# Reading side-chain swaps in a minibinder against an Achromobacter RNA-binding protein

The target was an RNA-binding protein from Achromobacter, possibly a single domain of it.

Target sequence: MAALLINQVEDTTSDEEVRAFLVKYGFPAPDGVKRVPSEGDRPAVLVTFDGVTEPELQALLPRIHQMFWKNHTISALVMRAPIE

Starting minibinder, 92 residues: SRERLERVKRRLIELEREVKEMVRTGEVGEEFKEAVELIIEEARKILGDQGEPEYEYLRRLAENPTRRNAKIAFDYAQLFISAAKLKLAEMN

The predicted pose of the binder on its target:
């Protein structure tokens, strides 16, 4: 299971807005959206994809790289999804 | 170990702060390349070889020390800090 870590996603941006954004730009539909534990100044989300490999997700990353979305320029990182 | 990862997170926060100042002032010089190399060093402790595409991209940014490239490096430092937090949470 692969995950996408996205910075600069405010807590007020809904999970559905995150899902819709990624699908709009050609990502598979996310299976989960989780907020990274915050210290108040680095809002980020971890988005998980069942059945998607890390290389597949990496190939899609440029579609959203440094895009301005919801008042922020976002960046993203592919990582292994937390298990257990 | 937890202590090692906490130290990595702390160092990345310091480096993020340094790069943020470069972005704010527009003074992006030799210290930017040095900061990026340290960010990669710490990120490797979190992501290992998985992060190699990001490390290579950061190295290219460091070859051209501009305000725009410093802003991008700052954003990656934030991502690496978030990755460290997620890994620390897994250790509970």

Nothing was measured in a lab: every structure and every outcome here is a computed prediction.

## Around the target's Q66 and E39

In step 1, the binder swap I72→T appeared inconsequential for predicted binding. On the binder's helix 4, I72 had only grazed the target's Q66, and threonine's hydroxyl group turned that into a hydrogen bond. An exposed hydrogen bond competes with water, which may be why it added nothing. The starting design remained the running best.

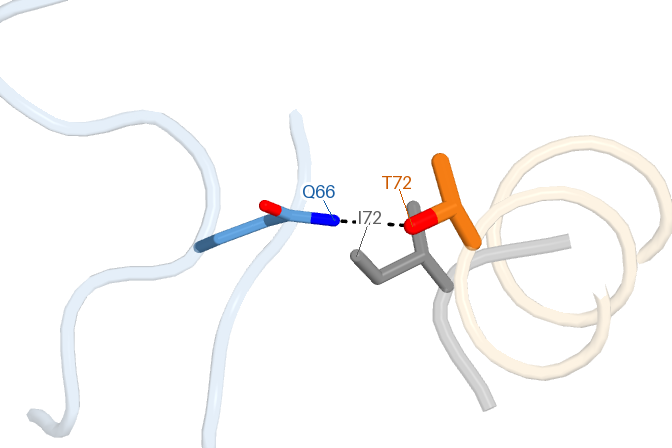
I72→T beside the target's Q66, with the old side chain in gray, the new one in orange and the target residue in blue. Here and below, any dashes link polar atoms that lie close in one sampled model; the description keeps to bonds found in a majority of the models.

Against the running best, K9→L in step 2 was predicted to leave binding about the same. K9, on helix 1, had formed a salt bridge with the target's E39, whereas leucine found no lasting partner. The binder's K85 also slipped off the target's V36. Both contacts seemed dispensable, and the swap was not kept.

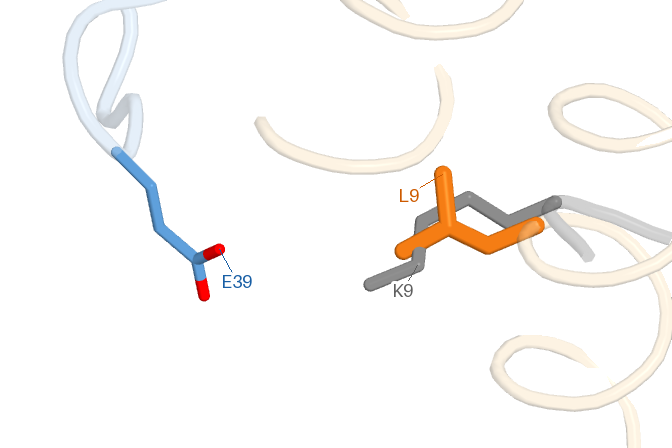
K9→L near the target's E39.

## Along the target's strands and their edges

I'd call step 3, L79→G + A83→K, a heavy loser for predicted binding. On helix 4, L79 had nestled among the target's strand residues L5, N7, S75, A76 and L77, while A83 lay against the target's M79. The variant could not be placed on the target with confidence. Glycine probably left a cavity, and lysine may have forced a long, charged chain into a small nonpolar space, but the pair could not be judged separately.

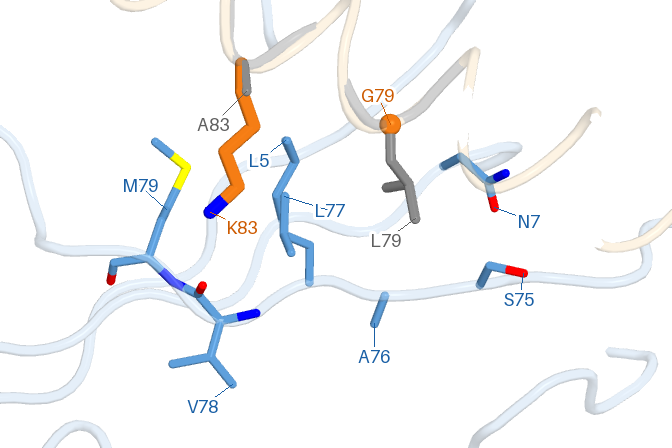
L79→G + A83→K laid onto the earlier design's pose, with the target's L5, N7 and S75 through M79.

With P53→D + S82→Q in step 4, modelled affinity stayed about where it was. On helix 3, P53 had rested against the target's Q58, which aspartate hardly reached. On helix 4, glutamine traded serine's contact with the target's L5 for one with V36 and a hydrogen bond to the backbone of R42. The binder's K9 and K85 lost the target's E39 and V36, respectively. Gains and losses may have cancelled, and neither swap was kept.

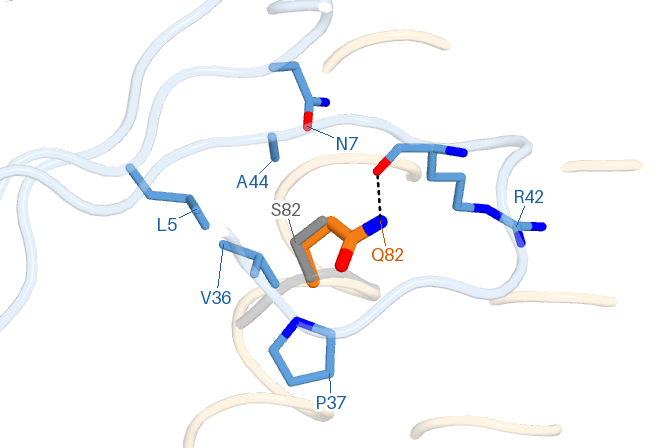
S82→Q among the target's L5, N7, V36, P37, R42 and A44.

Once Q50→D was in the sequence at step 5, expected affinity was essentially unchanged. Q50, on helix 3, had leaned on the target's M79. Aspartate instead formed a salt bridge with the target's R80, but also sat near the target's E54. A negative charge between a positive and a negative neighbor plausibly paid back what it earned, and glutamine stayed.

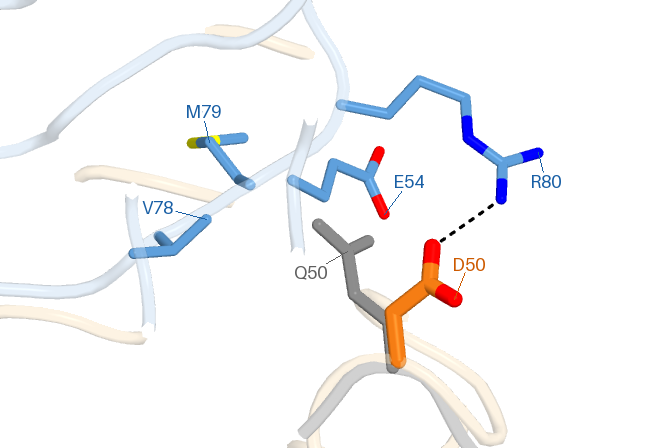
Q50→D with the target's E54, V78, M79 and R80.

## The target's R42 loop and the periphery

In step 6, I81→D appeared detrimental to predicted binding. I81, on helix 4, had lain against the target's R42, and aspartate held no steady contact despite its complementary charge. The binder's K9 lost its salt bridge, and its K85 moved away from the target's V36 and R42. Arginine has a hydrocarbon stem as well as a charged tip, so a nonpolar surface was probably what served it here.

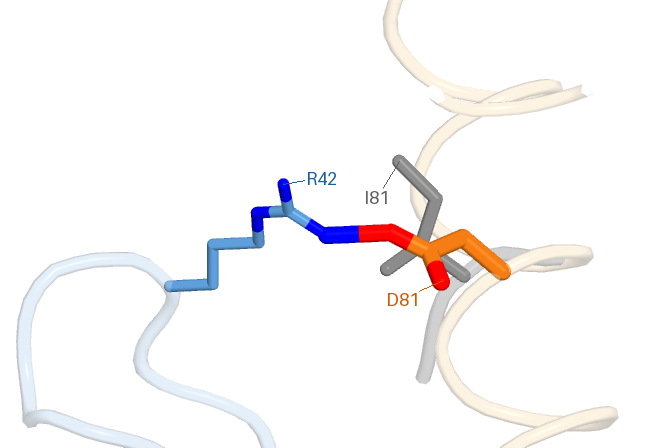
I81→D beside the target's R42.

Against the running best, E34→R in step 7 was predicted to make little difference. Neither side chain at this helix 2 position had a stable contact with the target, which fits the indifference to a charge reversal. The bridge from the binder's K9 to the target's E39 again vanished without evident cost. The swap was set aside.

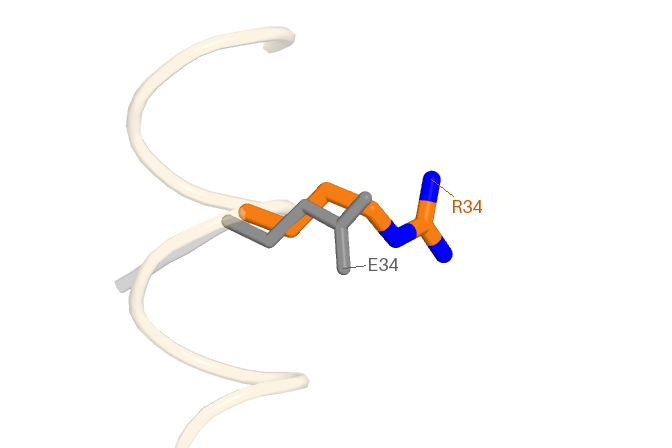
E34→R on the binder, with no target residue close enough to be drawn.

I'd call step 8, Y76→F, neutral for predicted binding. Both rings at this helix 4 position merely brushed the target's H65. Phenylalanine is tyrosine without the hydroxyl, so that group seemed to contribute little in this design. Tyrosine was retained.

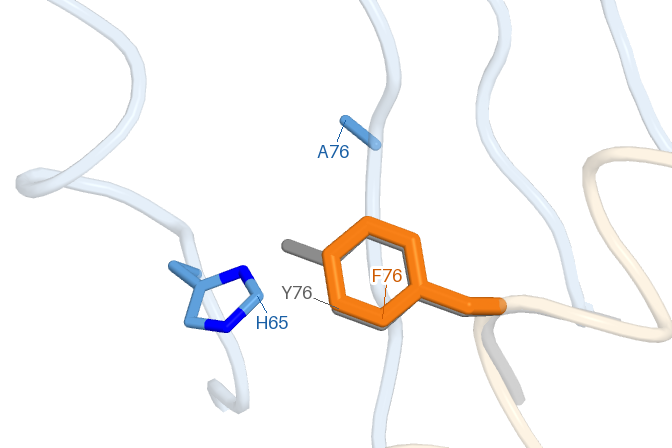
Y76→F near the target's H65 and A76.

With K85→G in step 9, computed affinity held roughly steady. K85, on helix 4, had touched the target's V36 and E39 while holding its positive charge near the target's R42. Glycine only skimmed the target's P37. Relief from repulsion may have offset the lost packing, a reminder that a neutral result need not mean an unimportant position. The running best was still the starting design.

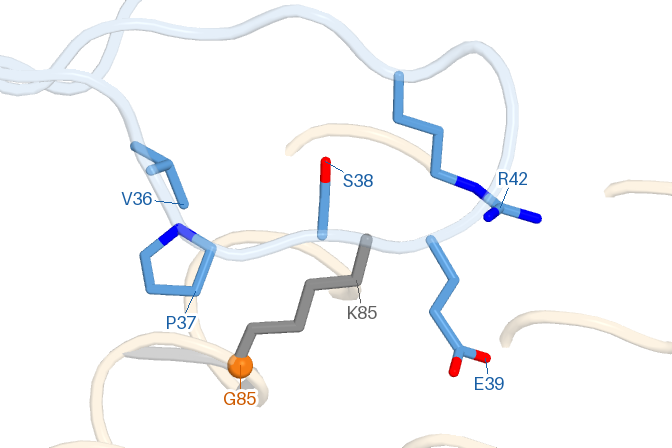
K85→G with the target's V36, P37, S38, E39 and R42.

## Beside the target's L5 and N7

Once S82→N was in the sequence at step 10, predicted affinity was higher, and this became the running best. Serine had touched only the target's L5. Asparagine kept that contact, reached the target's V36, and hydrogen-bonded to its N7 and the backbone of its R42. An amide can both donate and accept hydrogen bonds, and length probably mattered too: the longer glutamine of step 4, though tried with another swap, had made neither the L5 contact nor the N7 bond.

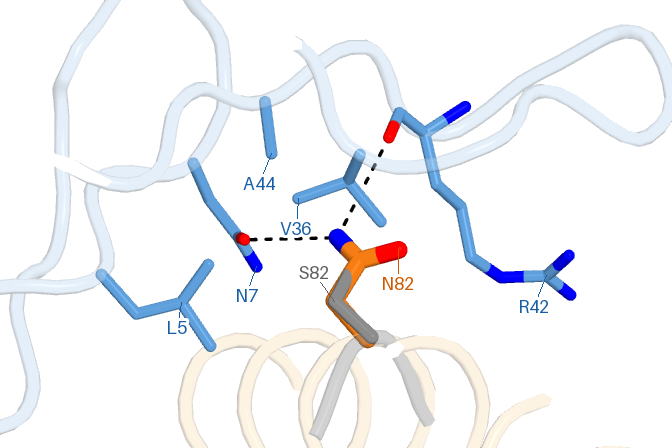
S82→N among the target's L5, N7, V36, R42 and A44.

In step 11, L79→Y appeared severely detrimental to predicted binding. Leucine had occupied the patch formed by the target's L5, N7, S75, A76 and L77, and with tyrosine no reliable bound arrangement emerged. This time the swap stood alone, so the position itself was clearly sensitive. A rigid ring with a polar tip probably could not fit where a branched aliphatic chain had.

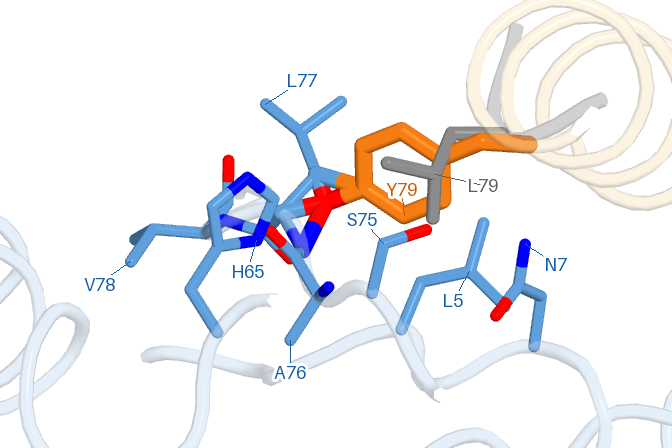
L79→Y with the target's L5, N7, H65 and S75 through V78.

Against the running best, E16→L + L79→F + K85→I in step 12 was predicted to give a far poorer binder. E16, on helix 1, had formed a salt bridge with the target's R42, L79 had filled its patch on the strands, and K85 had met the target's V36 and E39. The variant's placement was too uncertain for new contacts to be read. Another ring at position 79 was a natural suspect, but this step alone could not assign the blame.

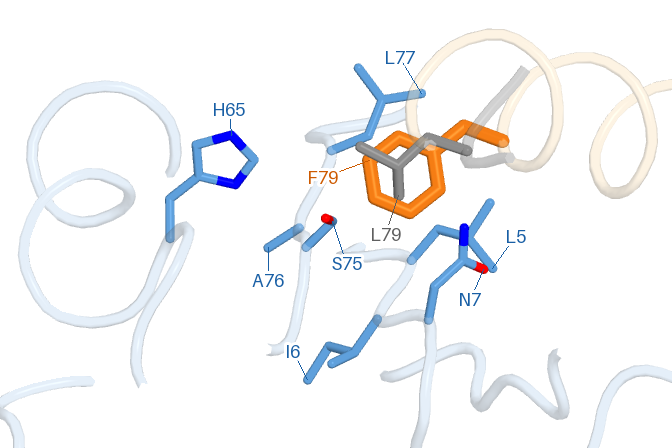
L79→F with the target's L5, I6, N7, H65 and S75 through L77.

## The target's V36 to R42 stretch

I'd call step 13, E16→L by itself, a loser for modelled binding. Leucine could not replace the salt bridge and made only glancing contact with the target's R42, while the binder's K85 came off the target's E39. Unlike the bridge from the binder's K9, this one seemed to matter. The loss was smaller than in step 12, suggesting that something else had added to the damage there.

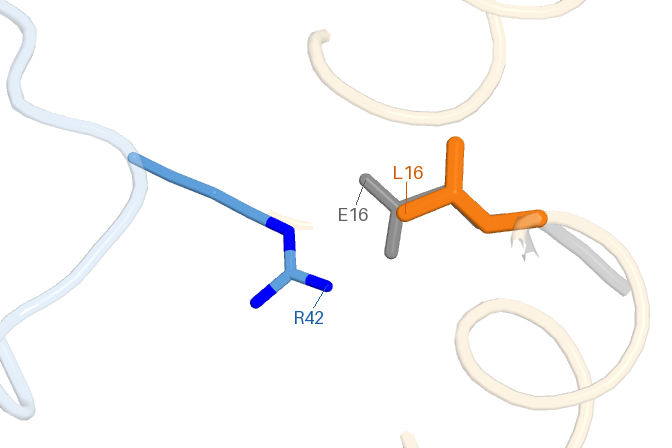
E16→L beside the target's R42.

With Q50→S + K85→I in step 14, predicted affinity rose, and both swaps joined N82 in the running best. Serine gave up glutamine's contact with the target's M79 and scarcely met the target's E54. Isoleucine kept the target's V36 and E39, added its P37, and removed the like charge near its R42. The binder's Y76 also gained a hydrogen bond to the target's H65, and its Q78 settled against the target's R42.

Packing without repulsion at position 85 would fit both this result and the neutral glycine, although neither swap was tested alone. Since I85 was tolerated here, F79 looked more likely to have caused the extra damage in step 12.

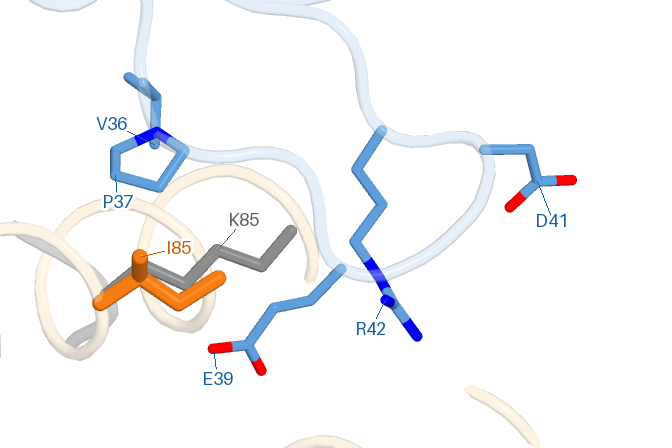
K85→I with the target's V36, P37, E39, D41 and R42.

Once E16→R was in the sequence at step 15, expected affinity was lower. The salt bridge to the target's R42 became an encounter between two positive charges. Elsewhere, the binder's Y57, D75 and N82 gained contacts, while its K9, Y76 and Q78 lost polar ones. With both leucine and arginine faring worse, the simplest inference was that position 16 needed its negative charge.

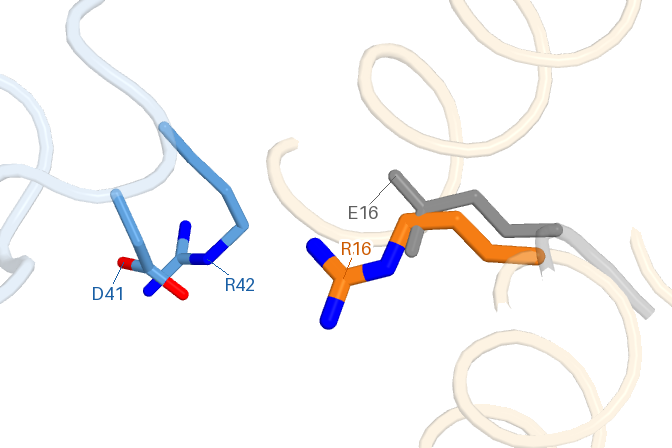
E16→R near the target's D41 and R42.

## The target's last strand, its tail and their neighbors

In step 16, E90→A appeared beneficial to predicted binding and entered the running best. Near the end of helix 4, glutamate had only flicked past the target's P82 and I83. Alanine sat against P82, although the binder's L86 lost contact with the target's M79. A methyl group suits proline's nonpolar ring, and removing a charge near the target's acidic E84 may also have helped.

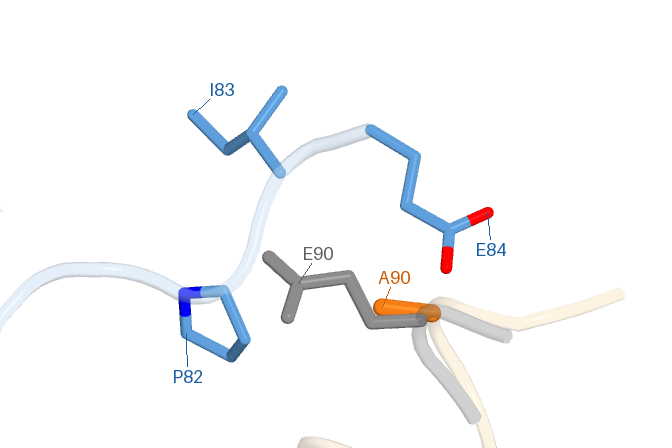
E90→A with the target's P82, I83 and E84.

Against the running best, S50→V + E54→D + L86→A in step 17 was predicted to give a better binder, and all three swaps were carried forward. Where serine had hardly reached the target's E54, valine pressed against it and the target's V78 and M79. The other swaps loosened contacts. Shortening the binder's own E54, on helix 3, reduced a hydrogen bond to the target's Q58 and packing with its L77 to light touches. On helix 4, A86 only grazed the target's V36, L46 and P82, where leucine had sat firmly against the first two.

Meanwhile, the binder's L47 and K87 gained the target's M79 and its I85 gained the target's S38, though its Q78 lost a hydrogen bond to the target's Q8. Valine may have supplied the gain, or the smaller side chains may have let the helices settle closer. The credit belonged to the set.

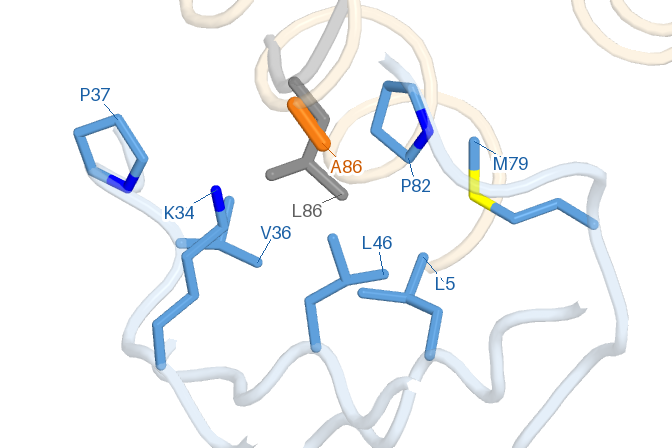
L86→A with nearby target residues, including V36, L46, M79 and P82.

I'd call step 18, F80→R, a major loser for predicted binding. F80, on helix 4, had covered the target's L77, which arginine scarcely touched. The binder's L47 also lost the target's L77 and M79, and its V50 lost the target's E54. Putting a charge into this nonpolar cluster probably disturbed the seating of the neighboring helices as well.

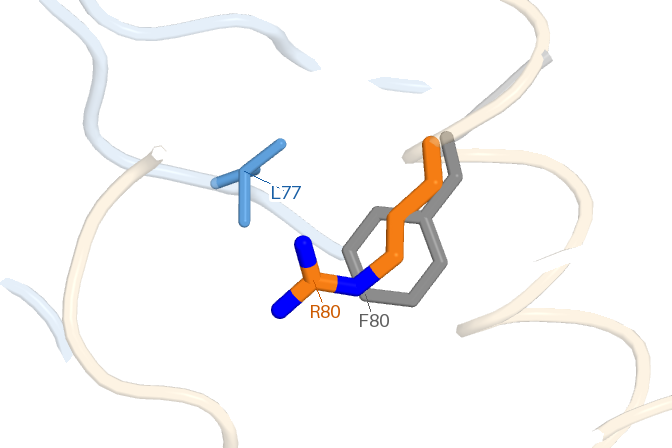
F80→R beside the target's L77.

With V50→S + F74→K + N82→S in step 19, modelled affinity fell. S50 exchanged valine's broad packing for a hydrogen bond to the target's E54. S82 kept the target's L5 but lost its V36 and the hydrogen bonds to its N7 and R42. Position 74, on helix 4, had no steady target contact either way, so contacts could not explain any part it played. The binder's L47 and Q78 lost contacts too. The result agreed with step 10 on the value of N82, without isolating it.

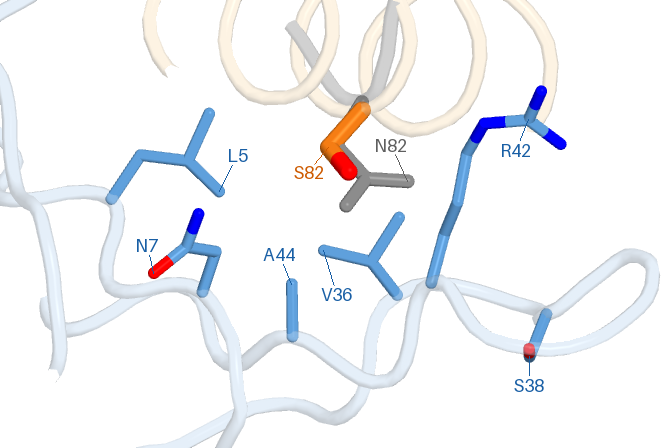
N82→S among the target's L5, N7, V36, S38, R42 and A44.

## The interface as a whole

The overall best was the design from step 17, predicted to bind far better than the start. Its net changes were Q50→V + E54→D + S82→N + K85→I + L86→A + E90→A.

Final sequence: SRERLERVKRRLIELEREVKEMVRTGEVGEEFKEAVELIIEEARKILGDVGEPDYEYLRRLAENPTRRNAKIAFDYAQLFINAAIAKLAAMN

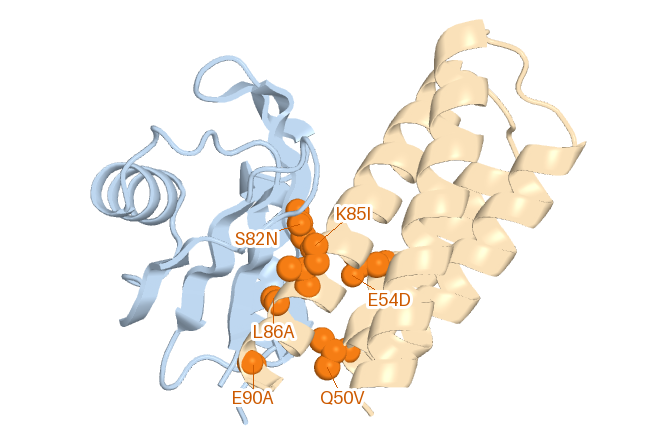
The whole final complex, with the target in pale blue, the binder in pale orange and the side chains that differ from the start as orange spheres.

The predictions favored a binder that laid helix 4 across the target's strands, with leucine at 79 in the patch around the target's L5, N7 and L77, and phenylalanine at 80 covering L77. Beside this nonpolar center, they favored asparagine at 82, linking the target's N7 to the backbone of its R42. That arginine seemed to want two further things from the binder: a negative charge at 16 and a nonpolar side chain at 81.

Toward the edges, the predictions favored alanine at binder position 90 against the target's P82. Isoleucine at 85 along the target's V36 to E39, and valine at 50 against its V78 and M79, fit the same nonpolar pattern, though each won only alongside other swaps. The swaps tried singly at binder positions 9, 34, 72 and 76 made little difference.

What the predictions argued against in the binder was an aromatic ring at 79, glycine there paired with lysine at 83, arginine at 80, aspartate at 81, and removing or reversing the charge at 16.